# Changing a nanobody against a DUF5615 domain-containing protein

The target was a DUF5615 domain-containing protein from an unclassified Cenarchaeum, possibly a single domain of it.

Target sequence: MGTSVLVDAQTKGWGTDNEEQIRQAYTDVKYVGESPNLPSDSSDHVIASYCLDNDCDLLTQDKKAYTPWLDQGVDKVHISIFSRGKQTIYLVQKA

Starting nanobody, numbered sequentially along its chain like the target: QVQLVESGGGLVQAGGSLRLSCAASGFTSRILQMRWYRQAPGKEREWVAAIRAIGGSTYYADSVKGRFTISRDNAKNTVYLQMNSLKPEDTAVYYCNVLTVDSDFNLENYWGQGTQVTVSA

Predicted complex (target, then binder):
Amino acid sequence: MGTSVLVDAQTKGWGTDNEEQIRQAYTDVKYVGESPNLPSDSSDHVIASYCLDNDCDLLTQDKKAYTPWLDQGVDKVHISIFSRGKQTIYLVQKA
Amino acid sequence: QVQLVESGGGLVQAGGSLRLSCAASGFTSRILQMRWYRQAPGKEREWVAAIRAIGGSTYYADSVKGRFTISRDNAKNTVYLQMNSLKPEDTAVYYCNVLTVDSDFNLENYWGQGTQVTVSA
């Protein structure tokens, strides 16, 4: 249908505050902690695995959240950096 | 100045093919996606296909899967829609759409003027 993004647990407040903007780019917006498959204490490794299995980007406040993506066979990761609402947000994408 | 210029529309018999082009220029923000939409008379505009700028993944509406292919020439900043096995229900004005993002996470949609595709029985 469209593109998907996952918002990690620490970023949930920012994600809900900016969901209208996010939905301009993504038709499927998911939050860690809102399904049994991704409980709020999911590790970065679990989050990376989910994103790669589901062709899903990641919105996070953790600039190092990308590192497990490389361990899982992704050749290249693209990280976009945004300053919005006095918060630094990273968008992690498989390149 | 931002410009999106569609071309390649026309009249074609059912079963035929057309290739639409959209030349994009004048963007100062980063392109996230390039997309095609269409609007038939009396209907709302509907999404057809998208291509991501990063990674190049492609996505299609169910009604066009297997028949349409979106592609991009990054050197020319041009997006294409190859339309095969055309049906009369594909008749519509086709619009190019570009989604950009700036460093403050401000997203903007840009639209072309549209190009008419008419598929006769």
């Amino acid at each position: 249908m469209g593109t998907s993004v996952l918002v990690d647990a620490q970023t949930k407040g920012w994600g809900t505050d900016n969901e209208e903007q996010i939905r301009q780019a993504y038709t499927d917006v998911k939050y860690v902690g809102e399904s049994p498959n991704l409980p709020s204490d999911s590790s970065d490794h679990v989050i990376a695995s989910y994103c790669l299995d589901n062709d899903c980007d990641l919105l996070t406040q953790d600039k190092k959240a990308y590192t497990p993506w490389l361990d899982q066979g992704v050749d290249k990761v693209h990280i976009s950096i945004f300053s919005r609402g006095k918060q630094t947000i990273y968008l992690v994408q498989k390149a | 100045q931002v410009q999106l210029v569609e071309s390649g529309g026309g009249l074609v018999q059912a079963g035929g093919s057309l290739r639409l082009s959209c030349a994009a220029s004048g963007f100062t923000s980063r392109i996230l996606q390039m997309r095609w939409y269409r609007q038939a008379p009396g209907k709302e505009r509907e999404w057809v296909a998208a291509i991501r700028a990063i990674g190049g993944s492609t996505y299609y509406a169910d009604s066009v899967k297997g028949r349409f292919t979106i592609s991009r020439d990054n050197a020319k900043n041009t997006v294409y829609l190859q339309m095969n096995s055309l049906k009369p229900e594909d008749t519509a004005v086709y619009y190019c759409n570009v989604l950009t993002v700036d460093s403050d996470f401000n997203l903007e949609n840009y639209w072309g003027q549209g190009t008419q595709v008419t598929v006769s029985a």

Every structure and outcome you will meet here was computed rather than measured.

## Ile54→Asn and Glu108→Gln

For the variant with Ile54→Asn and Glu108→Gln, the predicted strength of binding shrank sharply. The binder's Ile54, in CDR2, had rested against the target's His78, Gln93 and Ala95. Asparagine kept His78 and hydrogen-bonded to Gln93, but let go of Ala95, and the binder's Gln33 and Tyr59 lost hydrogen bonds too. Position 108, in CDR3, only grazed the target's Gln24 either way, so I suspect the loss of nonpolar packing at 54. The starting design remained the baseline.

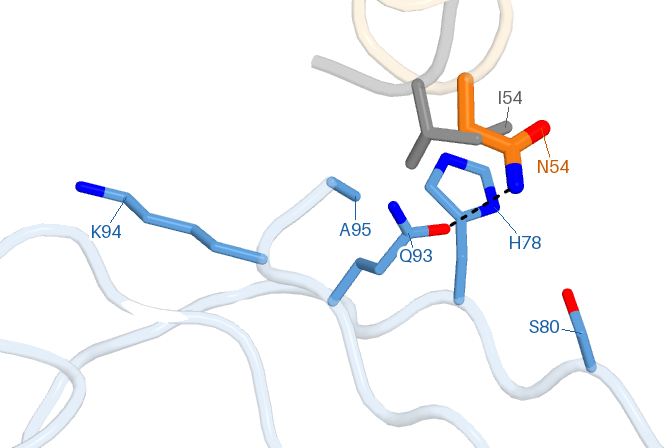
Ile54→Asn, with the old side chain in gray, the new one in orange, and target residues including His78, Gln93 and Ala95 in blue. Here and below, any dashes link polar atoms that lie close in one sampled model; the discussion ignores those that don't recur across predictions.

## Arg52→Ser and Phe105→Trp

With Arg52→Ser and Phe105→Trp, the modelled grip on the target was far looser than before. No reliable pose emerged, so we can only consider what was given up. In CDR2, Arg52 had formed salt bridges with the target's Asp55 and Asp57, which serine cannot do. In CDR3, Phe105 had nestled among the target's Trp14, Gln21, Ile22, Phe82 and Arg84, where tryptophan may be too bulky. Neither change was kept.

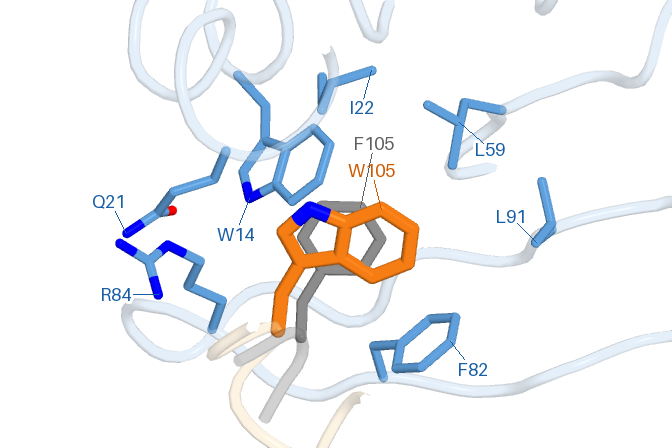
Phe105→Trp near the target's Trp14, Ile22, Phe82 and Arg84.

## Phe105→Trp and Asn106→Thr

The way I read the prediction, Phe105→Trp with Asn106→Thr was a heavy loss for binding. Again the binder found no convincing placement. Asn106, in CDR3, had hydrogen-bonded to the target's Arg84, and threonine may lack the reach. Tryptophan had now appeared in two poor candidates, which raised suspicion without isolating it. The baseline stood.

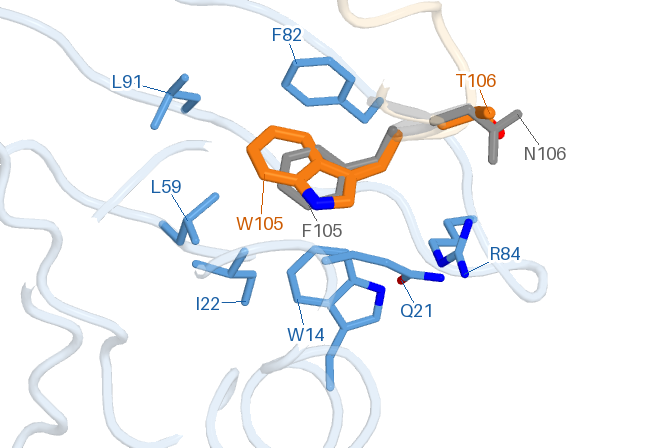
Phe105→Trp and Asn106→Thr beside the target's Trp14, Phe82 and Arg84.

## Gln33→His and Leu107→Ile

On this prediction, Gln33→His and Leu107→Ile would make binding stronger. In CDR1, Gln33 had hydrogen-bonded to the target's Thr3 and the backbone of Ala25. Histidine kept the Ala25 bond and laid its ring against Thr3 and Tyr26. In CDR3, Ile107 lay on the target's helix at Gln24 and Ala25, as leucine had, while a hydrogen bond from its backbone replaced packing on Gln21.

Elsewhere, the binder's Arg52 and Ser57 gained bonds to the target's Asp55, though its Arg35 lost one to Gln24. A snugger fit around the helix is plausible, but the credit belongs to the pair. This became the baseline.

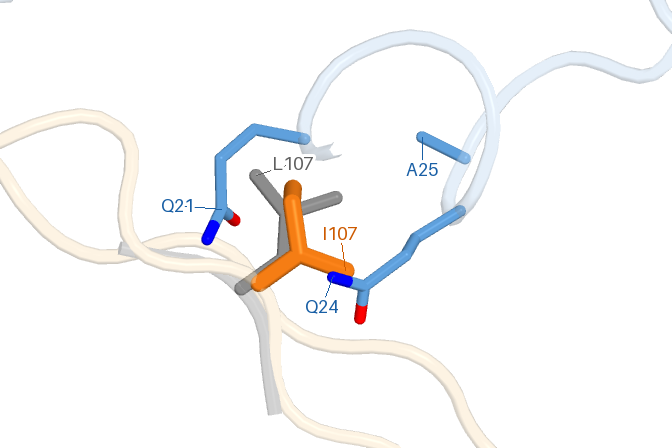
Leu107→Ile against the target's Gln21, Gln24 and Ala25.

## Gly55→Ile and Phe105→Val

Next came Gly55→Ile and Phe105→Val, and this binder was predicted to bind far more weakly than the baseline. It had no dependable pose. Gly55, in CDR2, had only brushed the target's Lys94 and Ala95, whereas Phe105 filled a largely hydrophobic pocket that in this baseline included the target's Leu59. Valine would probably leave much of that space empty, and replacing glycine could strain the loop. Both changes were dropped.

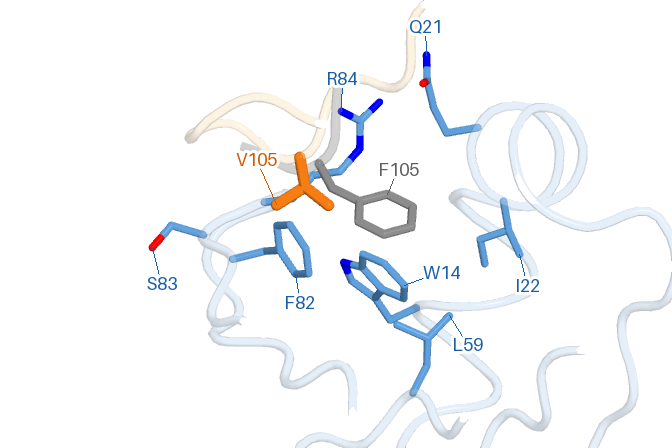
Phe105→Val, laid onto the earlier design's pose, among the target's Trp14, Ile22, Leu59 and Phe82.

## Leu32→Arg and Asn106→Thr

When the binder was modified through Leu32→Arg and Asn106→Thr, its predicted affinity fell steeply. Leu32, in CDR1, had sat at the fringe of the target's Ala25, Leu91 and Gln93, a partly greasy spot that may not welcome a charge. Threonine again replaced the asparagine that bonded to the target's Arg84. Without a trustworthy pose, I cannot divide the blame, and the baseline held.

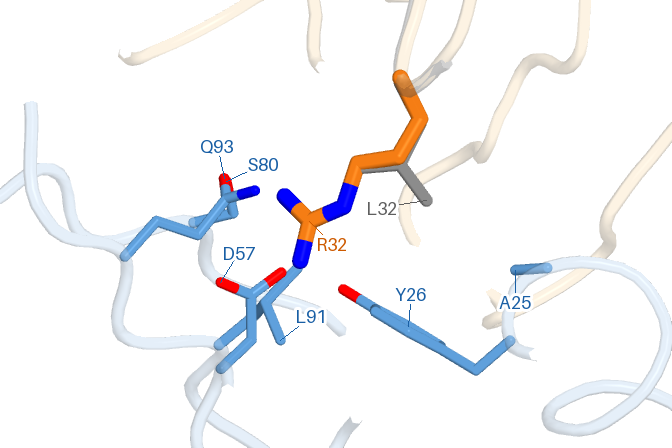
Leu32→Arg, laid onto the earlier design's pose, near the target's Ala25, Leu91 and Gln93.

## Ile54→Tyr and Asp104→Thr

For the candidate carrying Ile54→Tyr and Asp104→Thr, the computed strength of binding shrank. Tyrosine touched the target's His78 but gave up Gln93 and Ala95, although neighbouring Gly55 gained a backbone bond to the target's Lys94. Position 104, in CDR3, held the target's Arg84 through its own backbone, and threonine preserved that. The poorer fit of the ring at 54 seems the likelier cause. Nothing was carried forward.

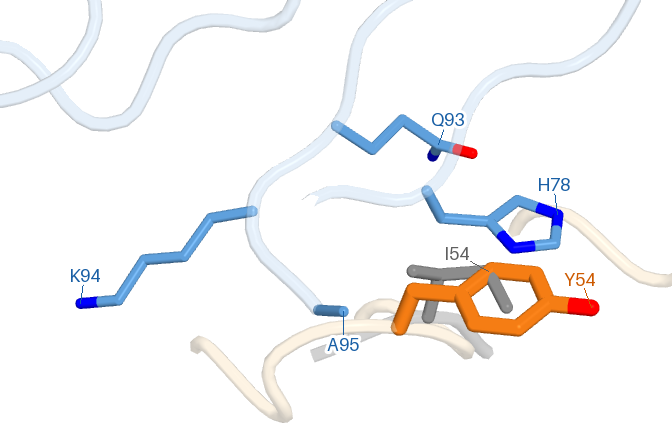
Ile54→Tyr beside the target's His78, Gln93 and Ala95.

## Val101→Leu and Asn106→Gln

With Val101→Leu and Asn106→Gln, the expected grip was much looser than before. These look like mild changes, yet no credible pose survived. Val101, in CDR3, had leaned on the target's Phe82, and leucine branches farther from the backbone. Glutamine keeps the amide of Asn106 but extends it, perhaps spoiling the bond to the target's Arg84. The baseline was unchanged.

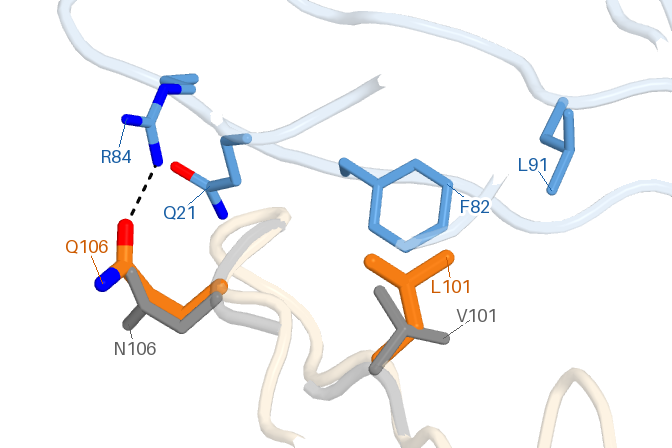
Asn106→Gln and Val101→Leu near the target's Phe82 and Arg84.

## Arg30→Tyr and Ile54→Phe

As I see it, Arg30→Tyr with Ile54→Phe was a large predicted loss for binding. Arg30, in CDR1, had hydrogen-bonded to the target's Ser80 and Gln93, and tyrosine turned to His78 instead. Phe54 also touched only His78, as Tyr54 had. Both rings thus settled on the same target residue and abandoned Gln93, which may explain the drop. The pair was discarded.

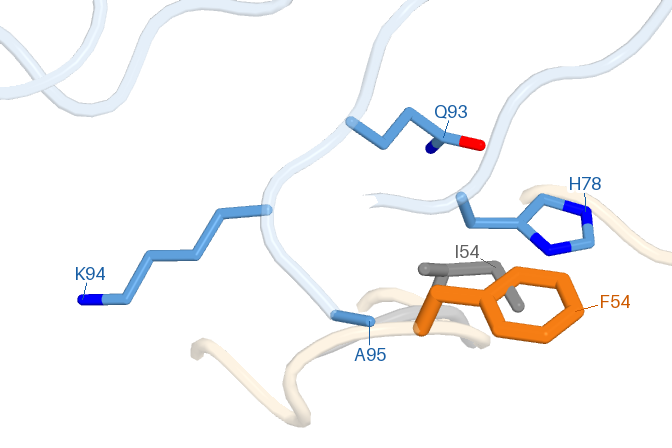
Ile54→Phe with the target's His78, Gln93 and Ala95.

## Arg52→Lys and Tyr59→Phe

By this prediction, Arg52→Lys and Tyr59→Phe would strengthen binding. Arg52 had by now a salt bridge to the target's Asp57 and bonds to the backbone of Ser4 and Asp55. Lysine gave up Ser4, but bridged both Asp55 and Asp57 and packed against Thr3. Its compact charged tip may fit better between the acids.

Also in CDR2, Phe59 kept tyrosine's packing on the target's Gly2, Thr3 and Asp55 while losing the hydrogen bond to Asp55, so that hydroxyl appeared dispensable alongside lysine. Both changes entered the baseline.

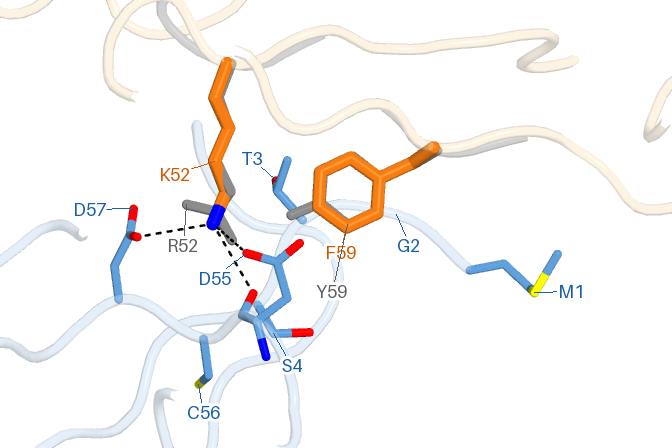
Arg52→Lys and Tyr59→Phe facing the target's Gly2, Thr3, Asp55 and Asp57.

## Leu99→Ala and Asp104→Glu

Then came Leu99→Ala and Asp104→Glu, and this binder was computed to bind more strongly than the baseline. Notice that the direct contacts of these CDR3 residues stayed the same: 99 touched the target's Ala25, and the backbone of 104 bonded to Arg84.

The gains were nearby. The binder's His33 added a hydrogen bond to the target's Thr3 and packing on Ala25, and its Arg35 bonded to the Ala25 backbone, though Phe59 slipped off the target's Gly2. Perhaps the smaller alanine let the helix settle closer, but glutamate may have contributed. This became the baseline.

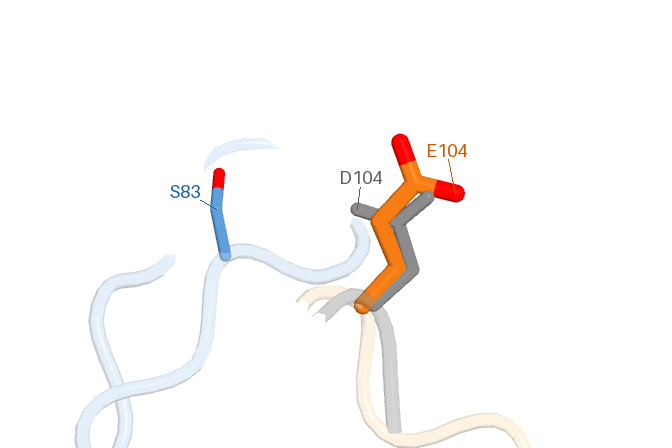
Asp104→Glu beside the target's Ser83.

## Gly55→Tyr and Val101→Arg

Modified through Gly55→Tyr and Val101→Arg, the binder saw its predicted affinity fall. Both residues gained contacts: Tyr55 lay on the target's Lys94 and Ala95, and Arg101 kept Phe82 while bonding to Ser80. However, the binder's Arg30 lost its own bond to Ser80, Ile54 lost the target's Gln93, and Ala99 lost Ala25. The larger side chains seem to have displaced useful contacts, and neither was retained.

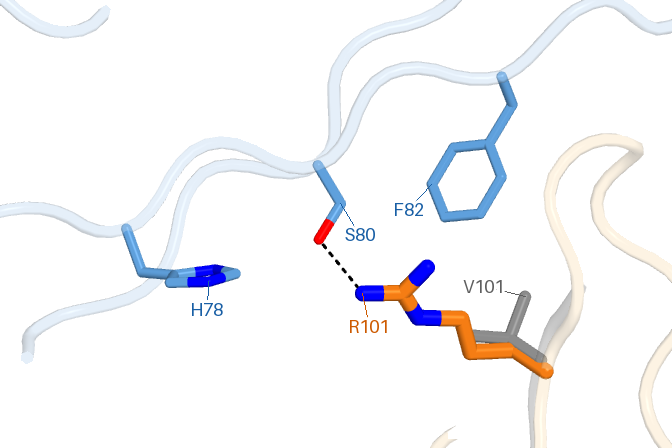
Val101→Arg near the target's His78, Ser80 and Phe82.

## Val101→Phe and Phe105→Tyr

For the Val101→Phe and Phe105→Tyr variant, the modelled strength of binding shrank greatly. Phe101 spread across the target's Ser80 and Phe82. Tyr105 stayed among the target's Trp14, Ile22, Leu59 and Phe82, but lost Gln21 and Arg84, including the backbone hydrogen bond. A hydroxyl may be costly in this hydrophobic pocket, or the adjacent new ring may have shifted the loop. The baseline stayed.

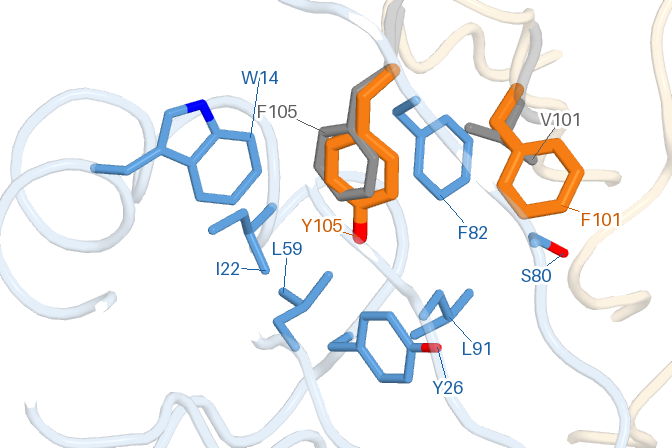
Phe105→Tyr and Val101→Phe among the target's Trp14, Ile22, Leu59, Ser80 and Phe82.

## Ala50→Gly and Gly55→Ile

With Ala50→Gly and Gly55→Ile, the predicted grip was looser than before. Ile55 found packing on the target's His78, Gln93 and Ala95. Meanwhile position 50, also in CDR2, lost its faint touch on the target's Thr3, and the binder's His33 and Lys52 lost contacts with that same threonine. Moving glycine's flexibility along CDR2 may have unsettled this region. Both changes were left behind.

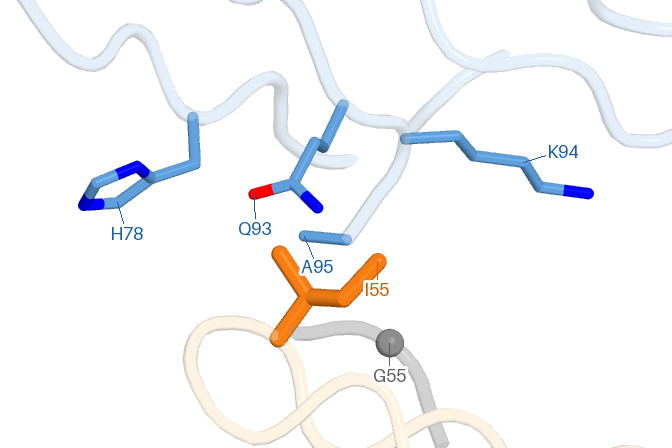
Gly55→Ile against the target's His78, Gln93 and Ala95.

## Leu32→Phe and Asn109→Ser

To my eye, the prediction made Leu32→Phe with Asn109→Ser a loss for binding. Phe32 pressed against the target's Ala25, Tyr26 and Leu91, where leucine had made little contact. But serine, in CDR3, lost the bond from Asn109 to the target's Gln24 backbone, and the binder's Arg35 and Ala99 no longer packed against Ala25. The ring apparently did not repay a looser hold on the helix, and the baseline remained.

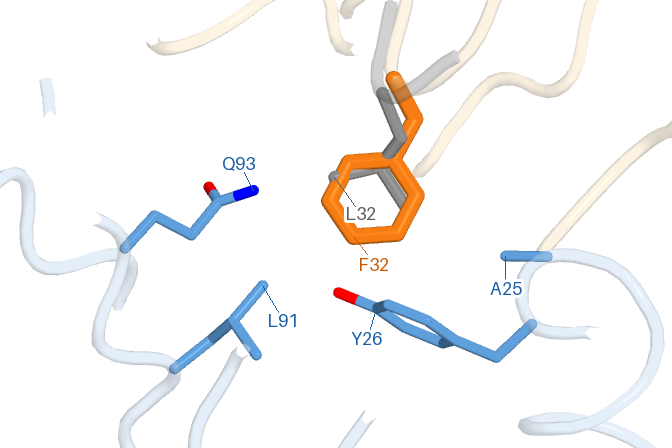
Leu32→Phe beside the target's Ala25, Tyr26 and Leu91.

## Ile54→Val and Val101→Ile

On this prediction, Ile54→Val and Val101→Ile would leave binding about the same. Val54 still reached the target's His78, Gln93 and Ala95, and Ile101 still rested on Phe82. Both residues are nonpolar and branch at the beta carbon, so shape may matter more here than one methyl group. With no clear gain, the baseline was kept.

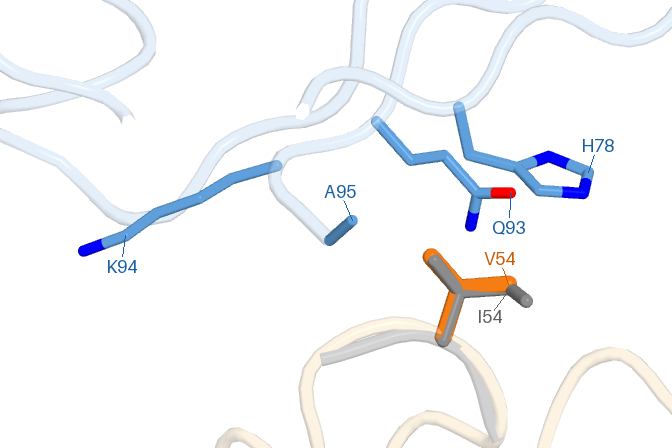
Ile54→Val with the target's His78, Gln93 and Ala95.

## Leu32→Asp and Asn109→Ser

With Leu32→Asp and Asn109→Ser, the binder was expected to bind far more weakly than the baseline. Asp32 only skimmed the target's Ala25 and Gln93, Ser109 again missed the Gln24 bond, and the binder's His33 and Lys52 lost bonds to the target's backbone.

Here we have a clean comparison: the previous candidate with Ser109 differed only in having Phe32, and it fared less badly. I infer that this site tolerates a nonpolar residue better than an acid. These changes were not adopted.

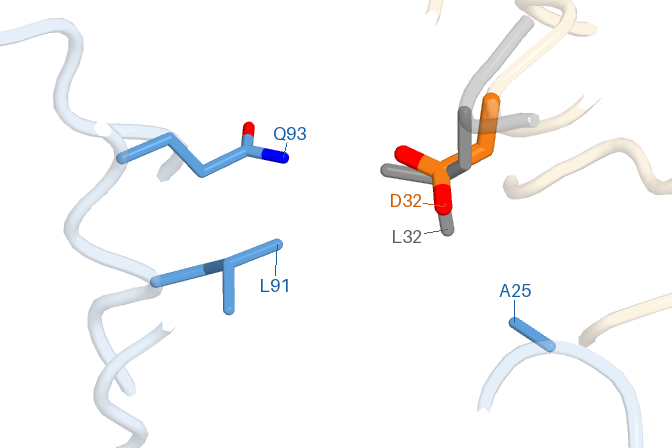
Leu32→Asp near the target's Ala25, Leu91 and Gln93.

## What this target wants from a binder

The best design carried Gln33→His, Arg52→Lys, Tyr59→Phe, Leu99→Ala, Asp104→Glu and Leu107→Ile. It had a confidently modelled interface and was predicted to bind far better than the start.

Its sequence: QVQLVESGGGLVQAGGSLRLSCAASGFTSRILHMRWYRQAPGKEREWVAAIKAIGGSTFYADSVKGRFTISRDNAKNTVYLQMNSLKPEDTAVYYCNVATVDSEFNIENYWGQGTQVTVSA

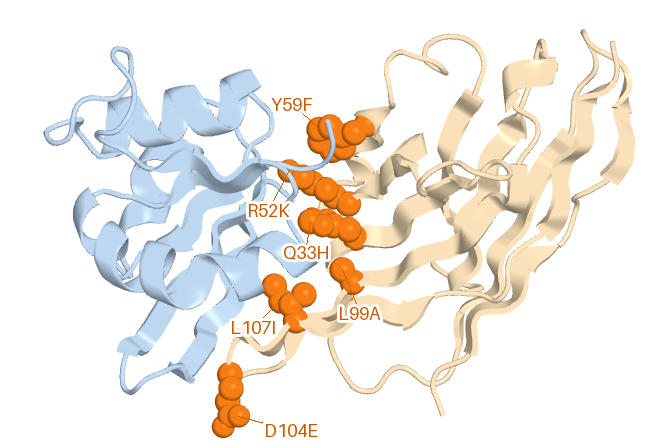
The final complex, with the target in pale blue, the binder in pale orange, and side chains that differ from the start as orange spheres.

Remembering that the changes came in pairs, what do the predictions favor? In CDR3, they favor Phe105 in the pocket around the target's Trp14, Ile22, Leu59 and Phe82, with Asn106 bonding to Arg84. Every candidate that altered either residue fared far worse. The backbone of binder residues 103 to 105 also holds the target's strand at Ser83 and Arg84.

Around the target's Gln24 and Ala25, they favor the binder's His33, Arg35, a small residue at 99, Ile107 and Asn109. By the target's Asp55 and Asp57, they favor a positive charge at 52, with Phe59 packing nearby. At binder positions 54 and 101, they favor valine or isoleucine, with Arg30 free to reach the target's Ser80.

The predictions argue against rings or asparagine at 54, charges at 32, and bulky residues at 55 or 101. Added bulk often made new contacts while costing established ones, so judge each change by the whole interface.